Scientist: The surface in question belongs to the bacterial stress response protein NhaX, where helices bearing nonpolar and charged side chains lie beside several loops. The binder is a 94-residue miniprotein.

The target sequence: MIQRILLATDGSETALKATRWAAELAKKYGAKVTVLHVVHIPAALAGSTVLPGGATDVAVVTRLMEQAAEGVLTITTPLLEEAQVEYNTRTEYGHTADTIVRVAEEEKADLIVMGSRGLTDASALLLGSVSHKVLHAVHDKPVLIVR

The starting binder: MKLLLLVLFLFANDKELLKEAKKILKNLINSGGYSEEDFKLIANGLKIAIKADEKKGKSFAKIKIKEDDKDKEYVYKQISKYIDKKIEYLDSKQ

A model of the two together, with the target as the first chain:
Amino acid sequence: MIQRILLATDGSETALKATRWAAELAKKYGAKVTVLHVVHIPAALAGSTVLPGGATDVAVVTRLMEQAAEGVLTITTPLLEEAQVEYNTRTEYGHTADTIVRVAEEEKADLIVMGSRGLTDASALLLGSVSHKVLHAVHDKPVLIVR
Amino acid sequence: MKLLLLVLFLFANDKELLKEAKKILKNLINSGGYSEEDFKLIANGLKIAIKADEKKGKSFAKIKIKEDDKDKEYVYKQISKYIDKKIEYLDSKQ
């Protein structure tokens, strides 16, 4: 039934909880996990970062984003390794919810697992903006939202 | 979108990137240019960076920052200290 799980993570606490759930499900069903981290670069930031005192070029921003993505994966993948779960990682660029949906189709995921809130969502919210958008966009596969 | 850049400063593992990131952060703070949402993003980013460091057996700063912490100057000082400690570490490994 479940052979491929897409785990979407931004490294938030609910995303780490979601990782633990994905690991348990993958272990139970012998499923492979694709760990997806989506880097969202606003157009204004991608062109230059104009701050008091100067602009930051695209190469600097890109390298920082790559290193931030590495950090998210560094705290995430040990949870899958400890569970002895087969996994691969993907770092993608784009709008977060759209990218999650696109990658789920590309990977032929049977299940999407994600946290209920991301890094910028208020702690009082039931659902953050990304999880809300994913739930409204995905109709043909189950989505597990972890609180 | 300066808030995304602020988070990125915390994950730099290159001395020159860290220096540039610190300069950008200082200029943003001096201009008064970040919001409550920027602060939450930075604080959460710092927690992730510290946790990632711990998984690699490193500790550059011990900071307890809450999502609703309103002392922006304290958070800035902790981020700046974290960056300085990382630079010192990277210098010692060269």

Colleague: Every structure and outcome here is computed, and none rests on a binding measurement. The starting binder, our first baseline, has no reliable placement on the target.

Scientist: What does L8K/N13Y/K51R do to it?

Colleague: It is predicted to bind worse. The mutations fall in the binder's first helix, a loop and third helix, but neither version docks convincingly, so contacts cannot explain why.

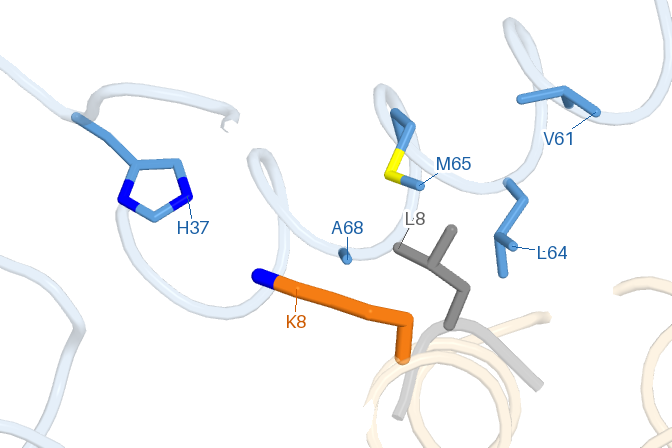
L8K near target Leu64, Met65 and Ala68, with the old side chain gray, the new one orange and target residues blue. Each close-up shows one of several predicted models, with close polar atoms joined by dashes; only those that persist from model to model count as bonds in the text.

Scientist: And K2L/L5K/L8R, all in the first helix?

Colleague: A predicted loss, with the placement still uncertain. Trading two leucines for charged residues may remove useful nonpolar surface, though that is only an inference.

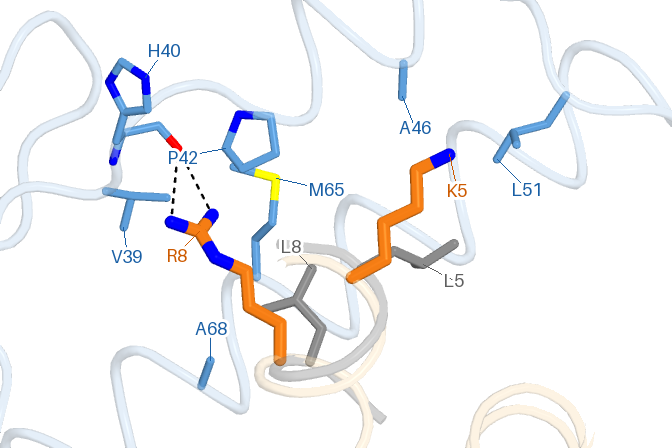
L8R and L5K near target Pro42, Met65 and Ala68.

Scientist: What about reversing a third-helix charge with K51E?

Colleague: That is predicted to improve binding, and becomes the baseline. The binder now settles into a defined position, with its Glu51 against target Ile75. That contact does not explain why a negative charge helps.

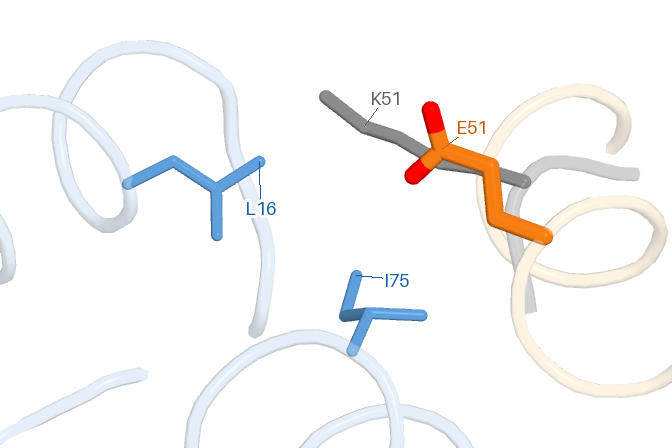
K51E with target Leu16 and Ile75.

Scientist: Next is E67Q, in a binder loop.

Colleague: Predicted binding is weaker. Binder Glu67 sits near target Glu13, so removing its charge might seem helpful, yet with glutamine the docking becomes uncertain. The like charges do not account for this result.

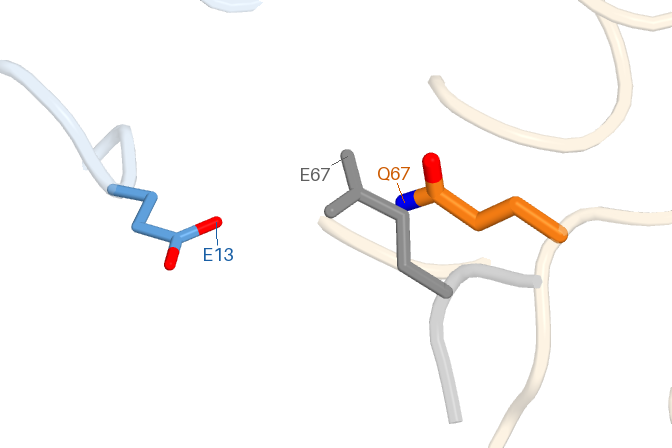
E67Q with target Glu13.

Scientist: How does L5V/F11H fare?

Colleague: It brings a large predicted loss, and the defined placement disappears. In the baseline's first helix, Leu5 rests on target Leu45, and Phe11 on target Gln67 and Ala68. Shorter valine and more polar histidine may fit those spots poorly, but their effects cannot be separated.

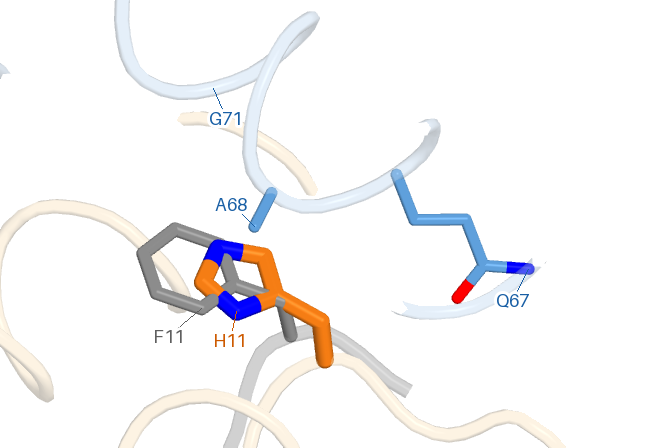
F11H with target Gln67, Ala68 and Gly71.

Scientist: And L17D/K47R?

Colleague: This design is predicted to bind better and becomes the baseline. In the second helix, position 17 exchanges nonpolar contact with target Val60 and Leu64 for a salt bridge to target Arg63. In the third, Arg47 keeps lysine's salt bridge to target Glu13 and adds a hydrogen bond to the target's Gly11 backbone. Either could contribute.

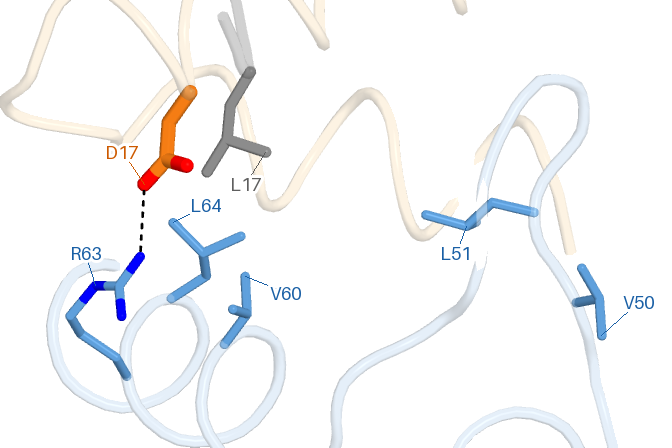
L17D with target Val60, Arg63 and Leu64.

Scientist: What happens with L4F/N44Q?

Colleague: Predicted binding is about the same, so neither is kept. The larger Phe4 reaches target Met65 as well as Pro42 and Leu45, while binder residue 44 touches target Leu119 either way. Both may be neutral, or they may cancel.

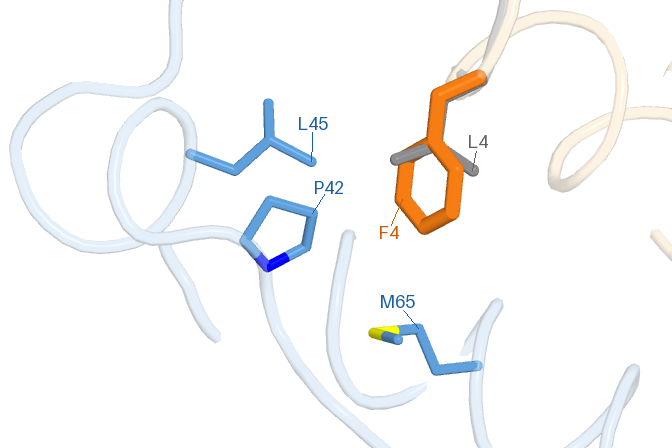
L4F with target Pro42, Leu45 and Met65.

Scientist: Then K22Y/R47K?

Colleague: The pair is predicted to impair binding. Binder position 22 makes no lasting target contact with either residue. Lys47 still pairs with target Glu13 but loses the bond to the Gly11 backbone, suggesting that arginine's extra hydrogen-bond donors are useful here.

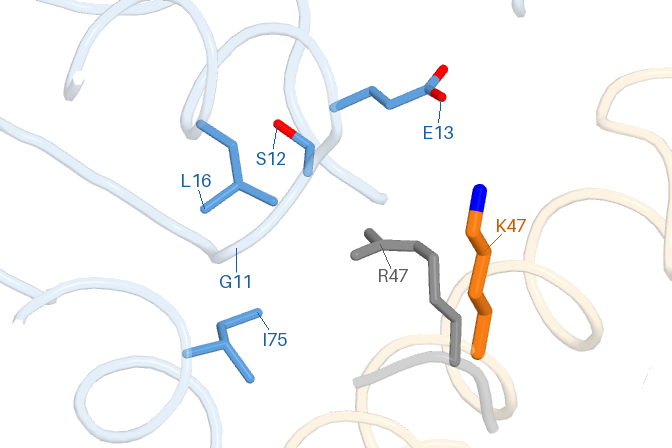
R47K with target Gly11, Ser12 and Glu13.

Scientist: Does E20D, in the second helix, matter?

Colleague: Predicted binding hardly moves, and the baseline stays. Binder Glu20 only grazes target Pro52, and aspartate's fuller contact there brings no evident benefit.

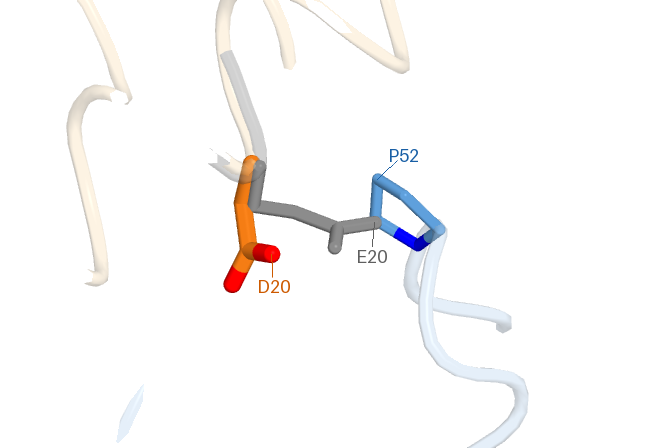
E20D with target Pro52.

Scientist: What about L4F/D17E/K55I?

Colleague: A large predicted gain, and all three enter the baseline. Phe4 again adds target Met65, and the longer Glu17 retains the bridge to target Arg63. In the third helix, Ile55 keeps lysine's contacts with target Thr74 and Pro78 and adds Ile75, a patch that plausibly suits a branched nonpolar residue. Elsewhere, binder Phe11 gains a backbone hydrogen bond to target Gln67, and binder Lys40 meets target Asp121 and Ala122. No single mutation can take the credit.

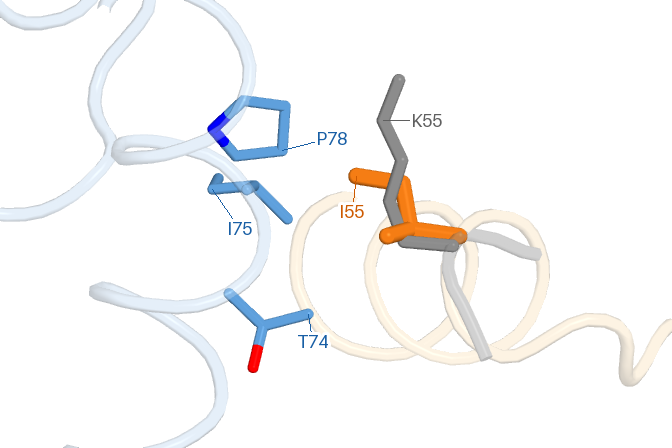
K55I with target Thr74, Ile75 and Pro78.

Scientist: How does E17D/I24L/N44Q compare?

Colleague: It is predicted to bind worse. Asp17 still bridges to target Arg63, and Leu24 newly touches target Pro52. However, Gln44 lacks asparagine's hydrogen bond to the target's Leu119 backbone, and the contacts just gained by binder Phe11 and Lys40 disappear.

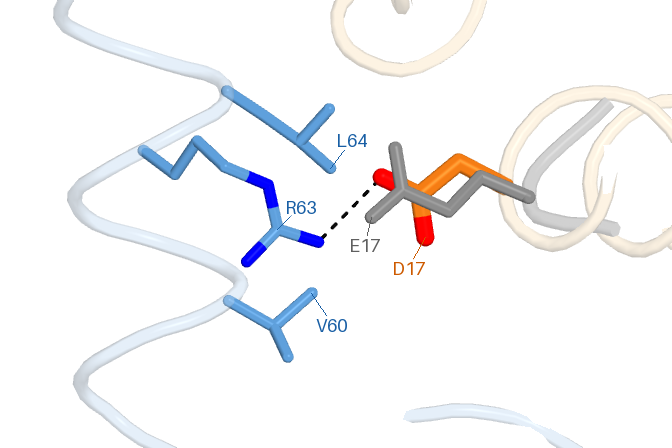
E17D with target Val60, Arg63 and Leu64.

Scientist: And K40S, in the third helix?

Colleague: Essentially no predicted change, so Lys40 stays. Serine gives up target Asp121 and Ala122 but touches Thr120 and hydrogen-bonds to the Leu119 backbone. This target loop seems to accept either arrangement.

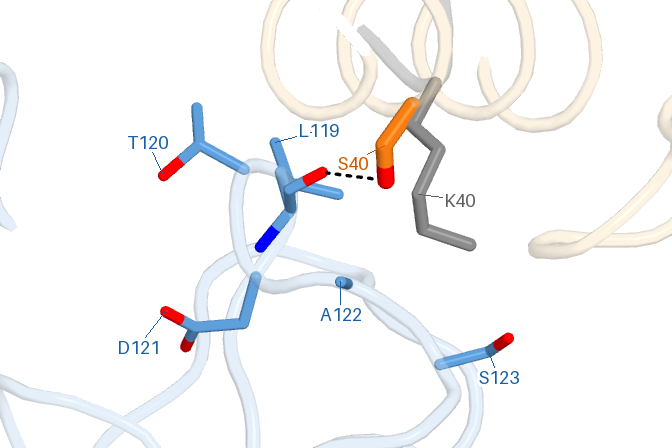
K40S beside the target loop from Leu119 to Ser123.

Scientist: What does E17D/N44Q do?

Colleague: Predicted binding is weaker. The bridge to target Arg63 survives, but the hydrogen bonds from binder residues 44 and 11 go, along with the Lys40 contacts. So a loss occurs without I24L, though either remaining mutation could be responsible.

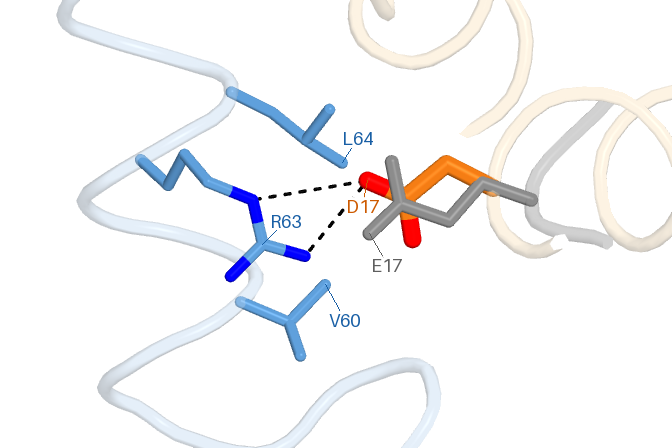
E17D with target Val60, Arg63 and Leu64.

Scientist: And E17D/G45N?

Colleague: This too is predicted to impair binding. Asn45 merely brushes target Leu119, where glycine has no steady contact. Asp17 holds its bridge, but binder Phe4 loses target Met65 and Phe11 loses its hydrogen bond. Perhaps the shorter acid shifts the neighboring first helix.

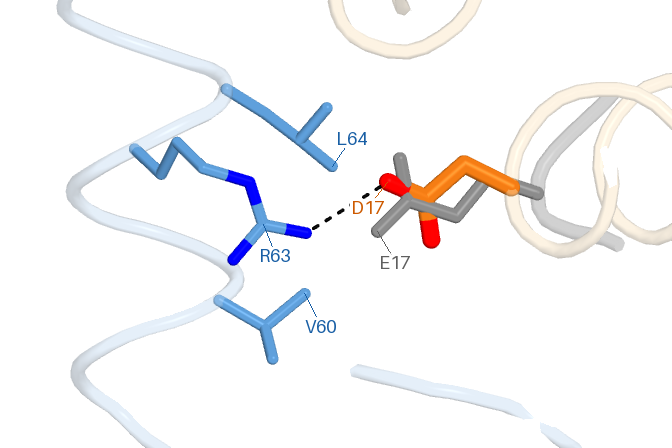
E17D with target Val60, Arg63 and Leu64.

Scientist: What if the binder loop carries E67D?

Colleague: Predicted binding is effectively level, and Glu67 stays. Both acids touch target Glu13 and hydrogen-bond to its backbone despite the like charge, so length seems to matter little here.

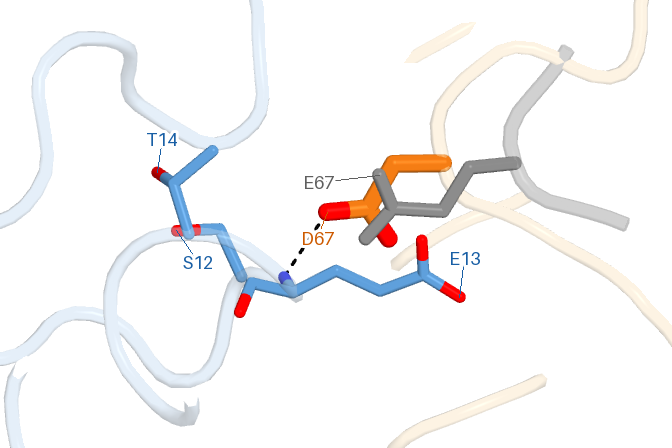
E67D with target Ser12, Glu13 and Thr14.

Scientist: How about A12E/E17V/E37K?

Colleague: A predicted loss. Binder loop residue 12 goes from skimming target Leu64 and Gln67 to contacting Leu64 and forming a salt bridge with Arg63. Val17 makes no steady contact, residue 37 stays against target Thr120, and Phe11 loses its hydrogen bond. Relocating the acid may not replace Glu17, although the charge reversal at 37 could also matter.

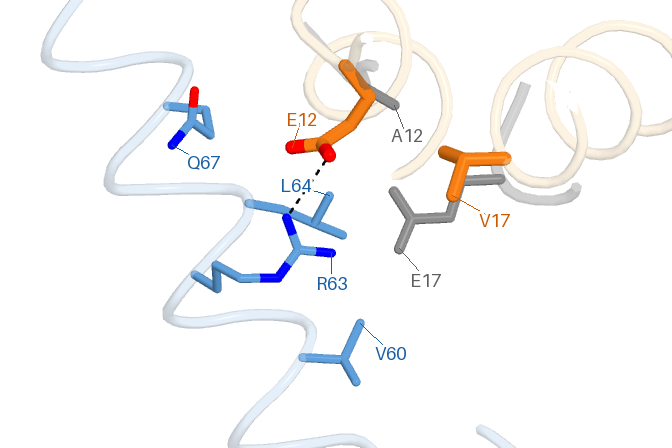
A12E and E17V with target Arg63, Leu64 and Gln67.

Scientist: And E17D/L41E?

Colleague: The design is predicted to bind worse. Binder Leu41, in the third helix, lies against target Leu119 and Thr120, whereas glutamate keeps only Thr120, plausibly because a charge is a poor partner for leucine. Asp17 keeps its bridge, but the Phe11 hydrogen bond and the Lys40 contacts vanish again.

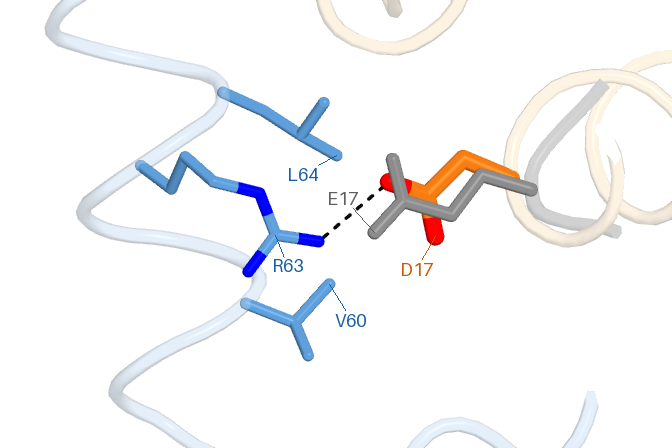
E17D with target Val60, Arg63 and Leu64.

Scientist: What does F11N do?

Colleague: It weakens predicted binding. Asparagine retains the backbone hydrogen bond to target Gln67 and still touches Gln67 and Ala68, while binder Lys40 loses target Ala122. The local contacts hardly explain the result, but the broad aromatic ring probably covers this surface better than a small amide.

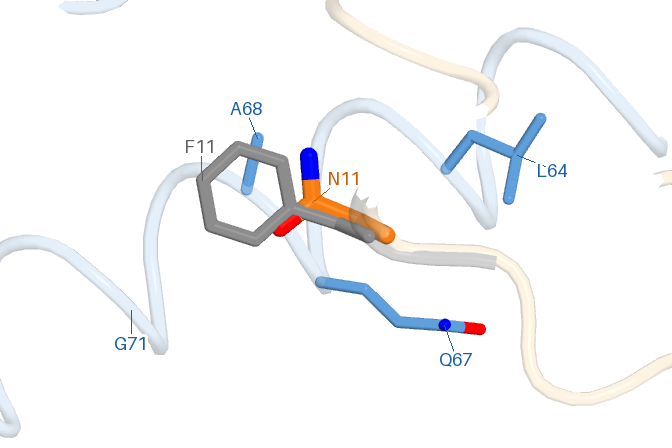
F11N with target Leu64, Gln67, Ala68 and Gly71.

Scientist: Which design is best overall?

Colleague: The one carrying L4F/L17E/K47R/K51E/K55I relative to the start. It is predicted to bind far better than the starting binder, with a confidently modelled interface.

Its sequence: MKLFLLVLFLFANDKEELKEAKKILKNLINSGGYSEEDFKLIANGLRIAIEADEIKGKSFAKIKIKEDDKDKEYVYKQISKYIDKKIEYLDSKQ

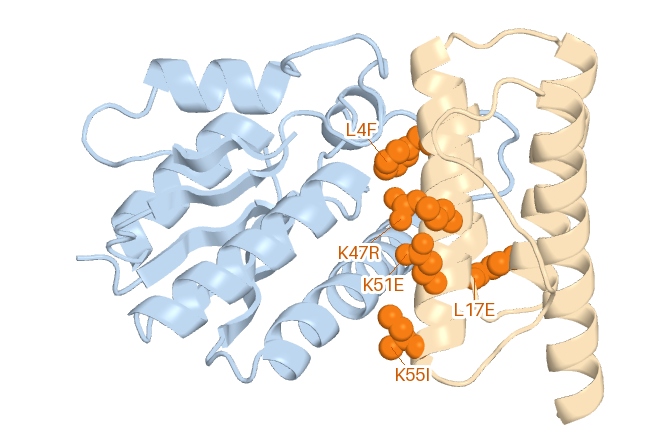
The final complex, with the target pale blue, the binder pale orange and side chains that differ from the start as orange spheres.

Scientist: So what does this target want from a binder?

Colleague: The predictions favor two nonpolar faces. On one, binder Met1, Phe4, Leu8, Phe9 and Phe11 cover target Pro42, Leu45, Leu64, Met65 and Ala68. On the other, binder Leu41, Ile48, Ala52 and Ile55 cover target Leu119, Val72, Thr74, Ile75 and Pro78. Several of these positions are never varied, so their roles rest on modelled contacts alone.

Around those faces, the predictions favor binder Glu17 opposite target Arg63, and Arg47 and Asn44 bonding to the target backbone at Gly11 and Leu119. Binder Lys56 also pairs with target Glu70. Binder position 67 does well with either acid, and glutamate beats lysine at 51, though it has no steady contact in the final complex. Positions 20 and 40 tolerate the alternatives tried.

They disfavor replacing binder Phe11 with a smaller polar residue, or Glu67 with glutamine. More tentatively, since these mutations always come with others, they argue against shortening Glu17, returning Arg47 to lysine, or putting charges at binder positions 8 and 41.